Mutating a minibinder against a Nitrospinaceae Lcl C-terminal domain-containing protein

The target was an Lcl C-terminal domain-containing protein from Nitrospinaceae: MDAKDLYEDTPRGVIVDKKMNLEWLPKDARGDLGKWVTWDEANYYIQTMRNVYAGGHADWRLPTKEEALSLYNEDLSLVDWEGETIHIHPAFVPKCGRVIWTSEANEEGQACAVNLQDGTAEFVDKLNRDEYTTRLVRSPNSKGK

The starting minibinder: SEEERERKLREFLEEVEEKVEATPPEDHMDLLFEIMREADARGLEEDTGKIMAAANAFISRKKKERERQ

The predicted pose of the binder on its target:
């Protein structure tokens, strides 16, 4: 299946991910908040989006490292907040951040972030903020799709 | 000063509470995004986590009050 066929925009305001059987919000935290976030602030953003039932759902979460890395494909392109190319599906809303927080954290005060410009992952200080964003994901109910 | 920054944050959070109370739950998502942009304009960008936590609590409280009615 062509990489462009693995993601679908929907009238519900979510992106269906056929590759991983997930749903994503179309905007990142930068697009919604107008600012960059630390790892802890990304977790407050999750609580907001759950509380307001974004996209009709209350089970949004941070992606895992594997889920975040799965967004990257060198054959896909979208522009980030400064007009640079990131390699994710164009159904997502452009002018977004390139480095997204994931759910993996360690006891050294670090969390894993994935760079969507080059498809790499690394553990960094949870207090990093400049140019860090996140994207929220959910695992759809198999009955409800 | 630390005292001045704390006072500014406290005053802003009072405004946030009033806005959440005055706003229908259907509009709380857009309201929060506007609140976060306004916080930056007031020099409160380092307090993003505190502001979001407080706003989440106000939204949750309003949502529960509506459910009782």
């Amino acid at each position: 299946m062509d990489a462009k066929d693995l993601y679908e925009d929907t009238p519900r305001g979510v992106i269906v991910d056929k590759k991983m059987n997930l749903e994503w919000l179309p905007k990142d935290a930068r697009g919604d908040l107008g600012k960059w976030v630390t790892w802890d602030e990304a977790n407050y953003y999750i609580q907001t989006m759950r509380n307001v039932y974004a996209g009709g759902h209350a089970d949004w979460r941070l992606p895992t490292k594997e889920e975040a890395l799965s967004l990257y494909n060198e054959d896909l392109s979208l522009v980030d907040w400064e007009g640079e190319t990131i390699h994710i599906h164009p159904a997502f809303v452009p002018k977004c951040g390139r480095v997204i927080w994931t759910s993996e954290a360690n006891e050294e005060g670090q969390a894993c972030a994935v760079n969507l410009q080059d498809g790499t992952a690394e553990f960094v200080d949870k207090l990093n903020r400049d140019e860090y964003t996140t994207r929220l994901v959910r695992s759809p109910n198999s009955k409800g799709k | 000063s630390e005292e001045e920054r704390e006072r500014k944050l406290r005053e802003f959070l009072e405004e946030v509470e009033e806005k959440v109370e005055a706003t229908p739950p259907e509009d709380h998502m857009d309201l929060l995004f506007e609140i976060m942009r306004e916080a930056d304009a007031r020099g409160l960008e380092e307090d993003t986590g505190k502001i979001m936590a407080a706003a989440n609590a106000f939204i949750s409280r309003k949502k529960k009050e509506r459910e009782r009615q």

All structures and effects on binding here were computed, so they are plausible estimates rather than measurements.

With D40→Q and G49→A in place, the first candidate was predicted to bind far more weakly than the starting design. Binder D40 had formed a salt bridge with target K35, and binder G49 had grazed target E41 and Y44. No reliable bound structure emerged. The lost charge, the added methyl group or both could have been responsible, and the starting sequence remained the working design.

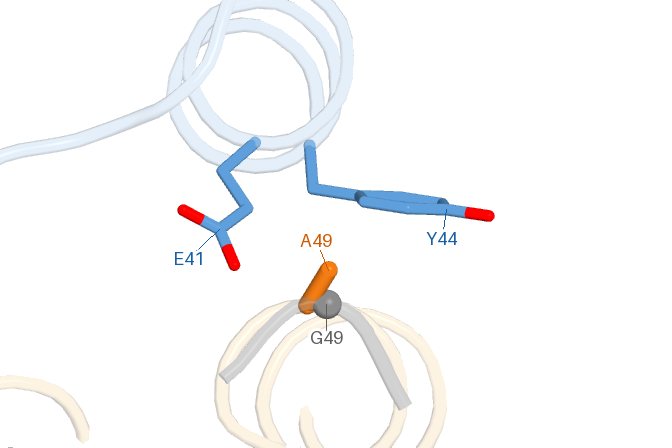
G49→A laid onto the earlier pose near target E41 and Y44, with the old side chain gray, the new one orange and target residues blue. Dashes in these pictures mark polar contacts in a single prediction; the text follows the consensus of the predictions, so the two can differ.

With G49→I alone, predicted affinity fell steeply. The candidate could not be placed on the target with confidence. The glycine sat on helix 3 close to target E41 and Y44, which probably left too little room for a bulky, branched side chain. The mutation was dropped.

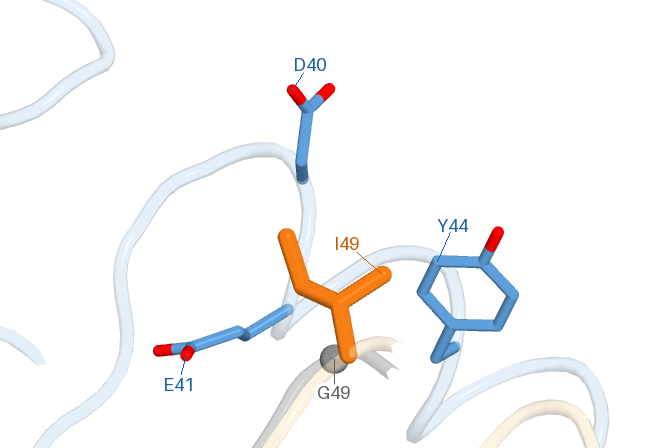
G49→I beside target D40, E41 and Y44.

Under E46→D and T48→E, computed affinity went down sharply. Binder E46, in a loop, had paired with target R129, while binder T48 had hydrogen-bonded to target K35 and rested against target K35 and E41. No dependable pose remained. The shorter aspartate may have missed the arginine, or the new glutamate may have repelled target E41. Neither was kept.

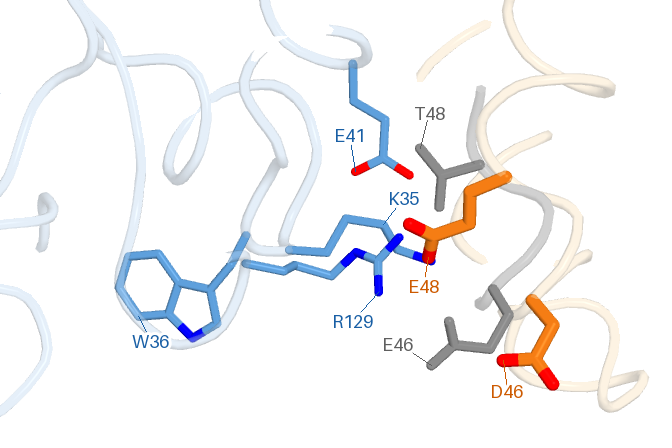
T48→E and E46→D with target K35, W36, E41 and R129.

I read M29→V with N56→Y as a large predicted loss for binding. Binder M29 had lain against target M49 and V52, and binder N56 had hydrogen-bonded to target T48 and the backbone of target Y44. Valine has less reach, and tyrosine cannot mimic a small amide, but without a trustworthy pose these remained guesses. Both were discarded.

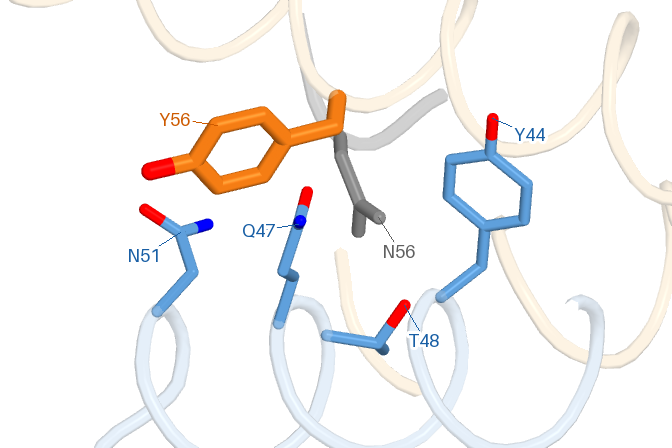
N56→Y among target Y44, Q47, T48 and N51.

Carrying N56→A and I59→L, the modelled complex appeared less stable than that of the working design. Binder A56 made a backbone hydrogen bond to target N51 but lost the asparagine's bonds to target Y44 and T48. Binder I59 had only brushed target N51, whereas L59 met target V52, as did binder H28. The new packing perhaps failed to repay the lost polar contacts, and the pair was set aside.

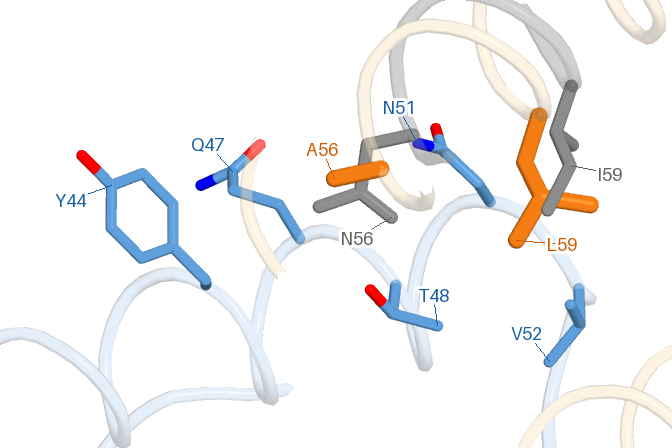
N56→A and I59→L facing target Y44, Q47, T48, N51 and V52.

Next came L32→Q and N56→S. They hurt predicted binding badly, leaving no credible pose. Binder L32, on helix 2, had leaned on target T48 alongside binder N56. Glutamine put a polar group at a nonpolar contact, and serine may have been too short to keep the asparagine's hydrogen bonds. The working design was unchanged.

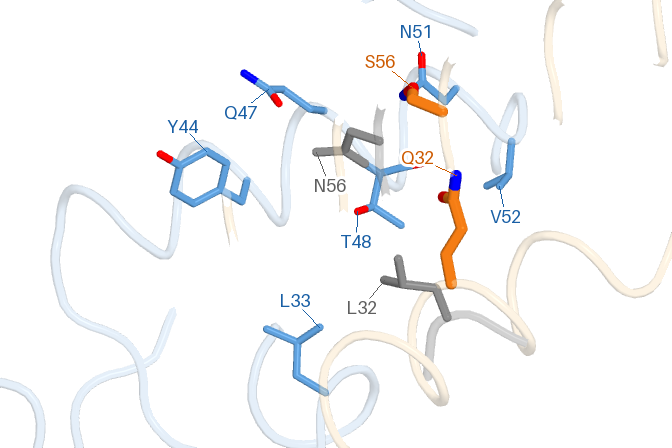
N56→S and L32→Q near target L33, Y44, Q47, T48, N51 and V52.

With F33→L and R37→V in place, the binder was predicted to fall far short of the working design. Binder F33 had covered target D32, L33 and M49, while binder R37 had only skimmed that patch. The candidate found no convincing pose and was dropped. Losing the ring was a plausible cause, though it was not tested alone.

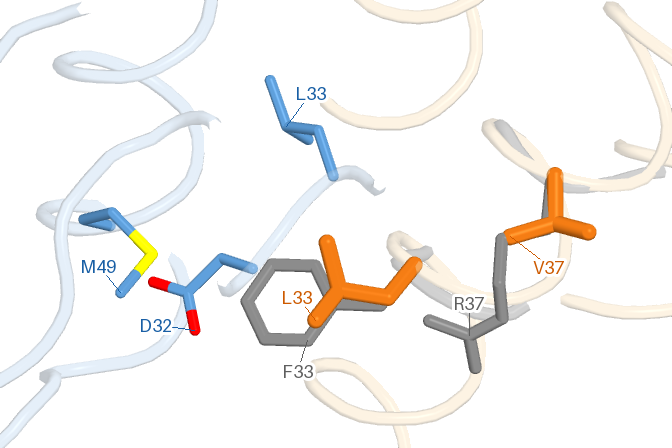
F33→L and R37→V laid onto the earlier pose by target D32, L33 and M49.

With T48→E and M52→I, expected affinity dropped greatly. Binder M52 had nestled against target L33, Y44 and Y45, and binder T48 had bonded to target K35. No reliable complex was obtained. Both candidates containing T48→E had now fared badly, which cast suspicion on an acid near target E41, although the stiffer isoleucine could also have fitted poorly. Neither mutation was retained.

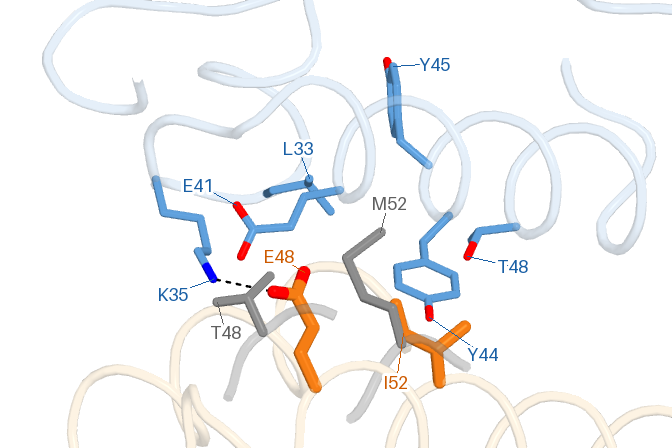
M52→I and T48→E with target L33, K35, E41, Y44, Y45 and T48.

Under A39→E and G49→S, predicted affinity held about steady. Binder E39 formed a salt bridge with target K35, which the alanine had scarcely reached, and binder S49 hydrogen-bonded to target E41. However, binder T48 lost its hold on target K35, so gains and losses may have cancelled. Serine was tolerated in this pairing, but the working design stayed as it was.

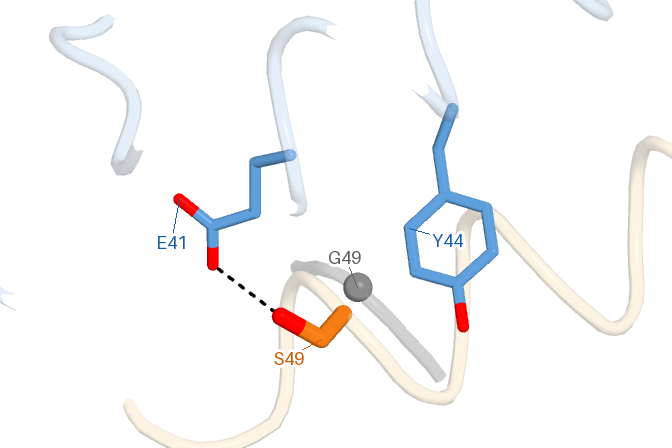
G49→S next to target E41 and Y44.

As I saw it, M36→E was a heavy loss for modelled binding. Binder M36 had packed against target L33 and K35, with a backbone hydrogen bond to the latter. Despite that nearby lysine, glutamate gave no dependable pose and was rejected. The site seemed to need nonpolar packing more than another charge.

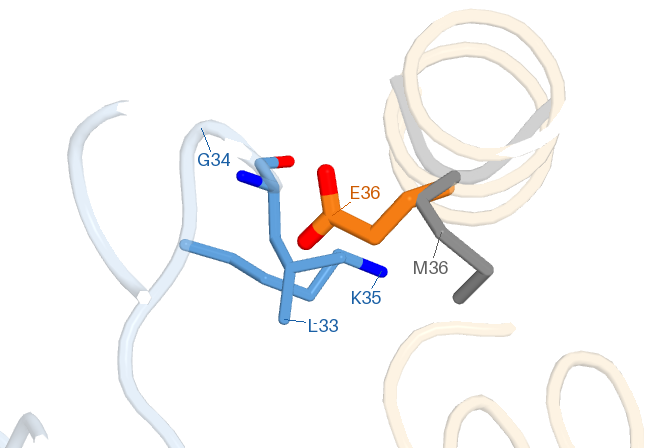
M36→E laid onto the earlier pose beside target L33, G34 and K35.

Carrying M29→L and L32→F, the predicted complex appeared more stable than that of the working design. Binder L29 still touched target M49 and V52, and binder F32 still touched target T48. Elsewhere, binder I59 reached target V52, and binder N56 traded its bonds to the target backbone for bonds to target Q47 and N51. The two hydrophobic residues may have seated the helices better, though their shares could not be separated. This became the working design.

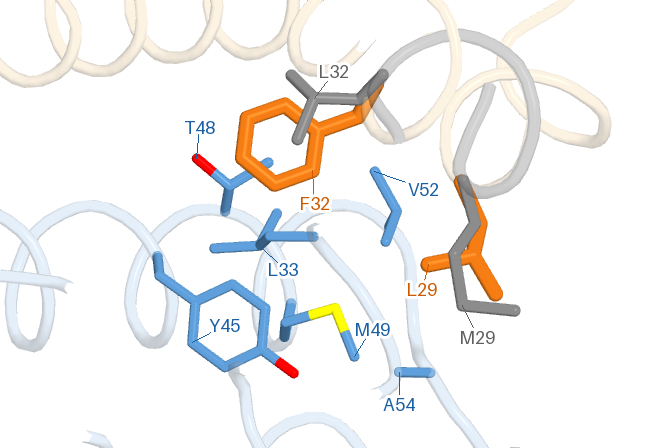
M29→L and L32→F against target L33, Y45, T48, M49, V52 and A54.

The next candidate carried E14→K and M52→L. Together they helped predicted binding. Binder position 14, on helix 1, had no lasting target contact before or after. Binder M52 had touched target L33, E41, Y44 and Y45, and leucine kept only E41. Meanwhile binder F32 gained target M49 and binder N56 regained the backbone of target T48, although binder T48 lost its hydrogen bond to target K35. These mixed changes did not clearly explain the gain. Both mutations were carried forward.

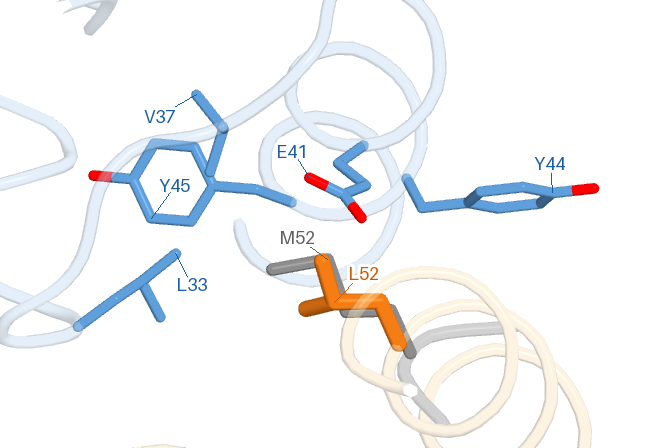
M52→L with target L33, V37, E41, Y44 and Y45.

With F32→M in place, the binder was predicted to underperform the working design by a wide margin. The ring had spanned target L33, Y45, T48 and M49, whereas methionine reached only target T48. Binder F33 also lost target M49. A broad, flat side chain apparently filled this patch better than a slender, flexible one, and F32 stayed.

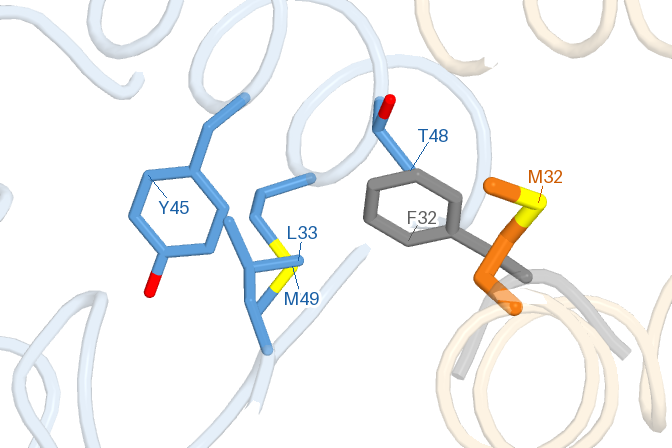
F32→M amid target L33, Y45, T48 and M49.

With I59→F, computed affinity rose. Isoleucine on helix 3 had touched target V52, and phenylalanine reached both V52 and target T48. Binder H28 also settled against target V52. The larger ring probably extended the nonpolar cover over this target helix, and it joined the working design.

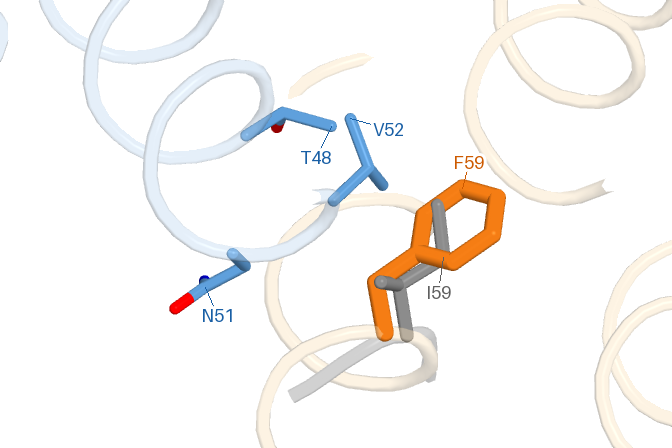
I59→F beside target T48, N51 and V52.

Under F32→W, predicted affinity went down a long way. Tryptophan kept the phenylalanine's partners and added target D32, but binder F33 lost target M49 and binder K63 lost target N51. The bigger ring may have pushed other parts of the interface out of place, so it was not adopted.

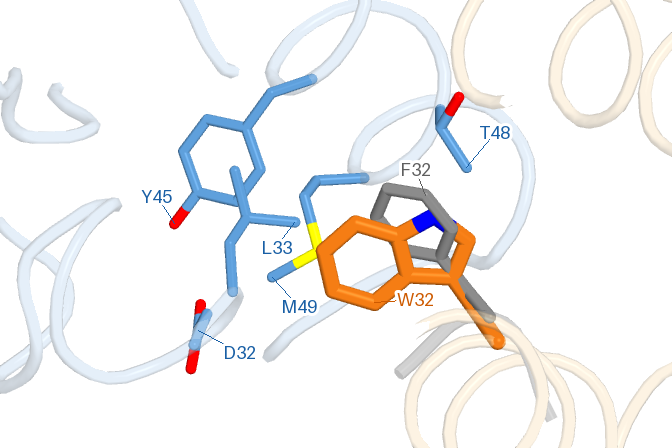
F32→W with target D32, L33, Y45, T48 and M49.

To my eye, G49→N was a major loss for predicted binding. Glycine had by now made a backbone hydrogen bond to target E41. Asparagine also bonded to that residue and pressed against target E41 and Y44, but the salt bridge from binder D40 to target K35 disappeared, along with some packing by binder F32 and F33. The added bulk likely wedged the surfaces apart, and glycine was retained.

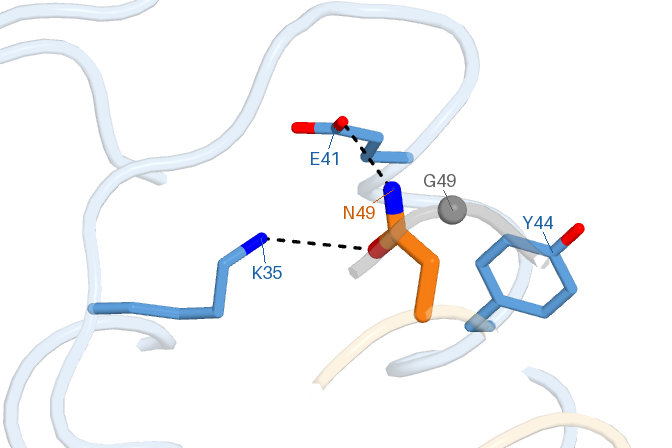
G49→N near target K35, E41 and Y44.

Carrying L29→F and F59→H, the modelled complex looked much less stable than that of the working design. Binder F29 kept target M49 and V52 but lost A54, while binder H59 left target T48 and V52 for N51. Binder F32 also lost target L33 and Y45. Crowding at position 29 or the more polar ring at 59 could have disturbed the hydrophobic patch. Both were dropped.

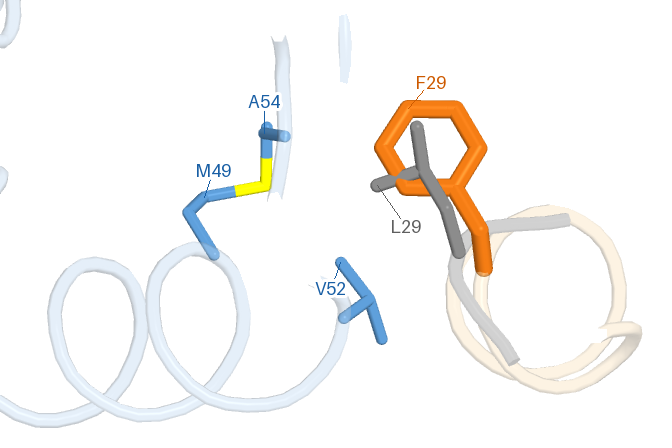
L29→F against target M49, V52 and A54.

Then came H28→M and K63→Q. They weakened predicted binding. Binder M28 touched target V52 as histidine had, but binder Q63 hardly reached target N51, on which the lysine had rested. That loosened contact was a possible cause, though neither mutation was isolated, and neither was kept.

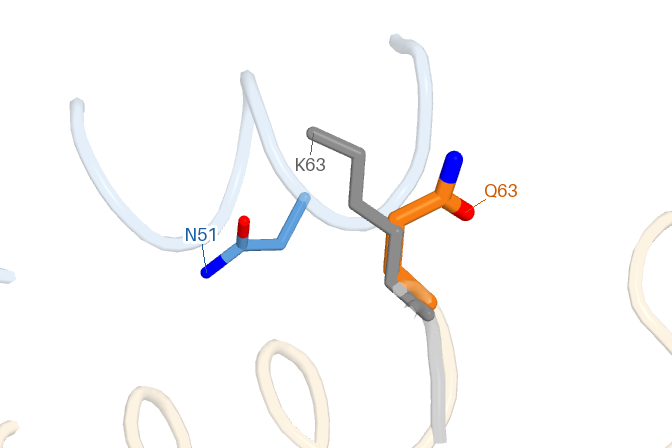
K63→Q beside target N51.

With M36→Y and L52→F in place, the binder was predicted to trail far behind the working design. Binder Y36 added target K35 to the methionine's contact with target L33, and binder position 52 shifted from target E41 to Y44. Binder F32 lost target L33, suggesting that one or both new rings crowded it. The candidate was discarded.

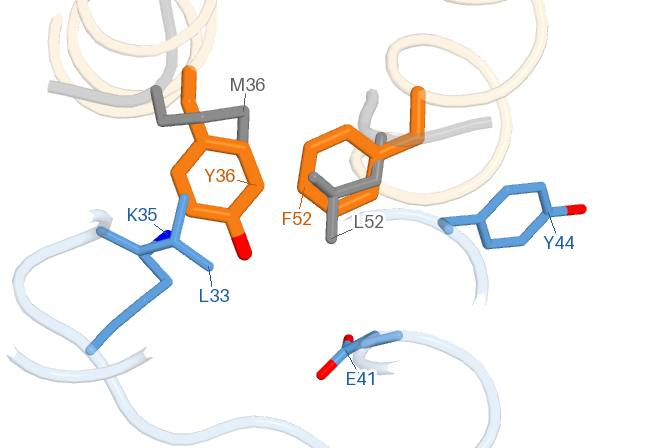
L52→F and M36→Y with target L33, K35, E41 and Y44.

The best design overall carried E14→K, M29→L, L32→F, M52→L and I59→F. It had a confidently modelled interface and was predicted to bind far better than the start.

Its sequence: SEEERERKLREFLKEVEEKVEATPPEDHLDLFFEIMREADARGLEEDTGKILAAANAFFSRKKKERERQ

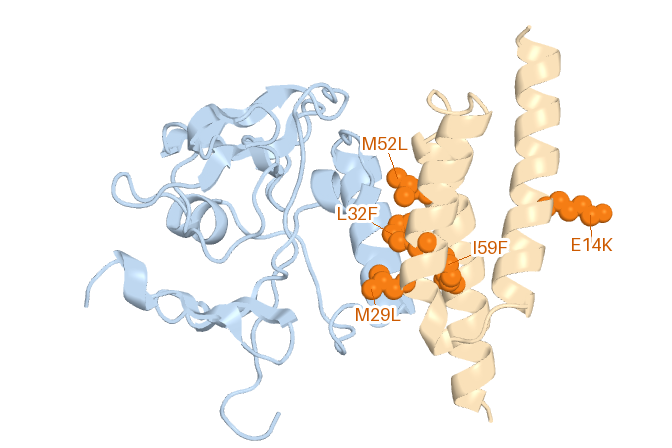
The whole final complex, with the target pale blue, the binder pale orange and side chains that differ from the start as orange spheres.

The predictions favored a binder whose helices 2 and 3 covered target L33, Y45, T48, M49 and V52 with well-sized hydrophobic side chains. The clearest evidence was for phenylalanine at binder position 32, where methionine and tryptophan both did far worse, and at 59, where it beat isoleucine. Binder L29, F33 and M36 completed this surface. Leucine at binder positions 29 and 52 was favored, but each arrived with a second mutation.

Around that patch, the favored design kept binder N56 hydrogen-bonded to target Q47, T48 and N51, binder D40 paired with target K35, and binder K63 against target N51, although these positions were only varied in double mutants. Binder position 49 did best when small, as glycine or, alongside A39→E, serine. The predictions argued against bulk at binder position 49, an acid at 36 and probably at 48, and larger side chains that gained contacts at their neighbors' expense.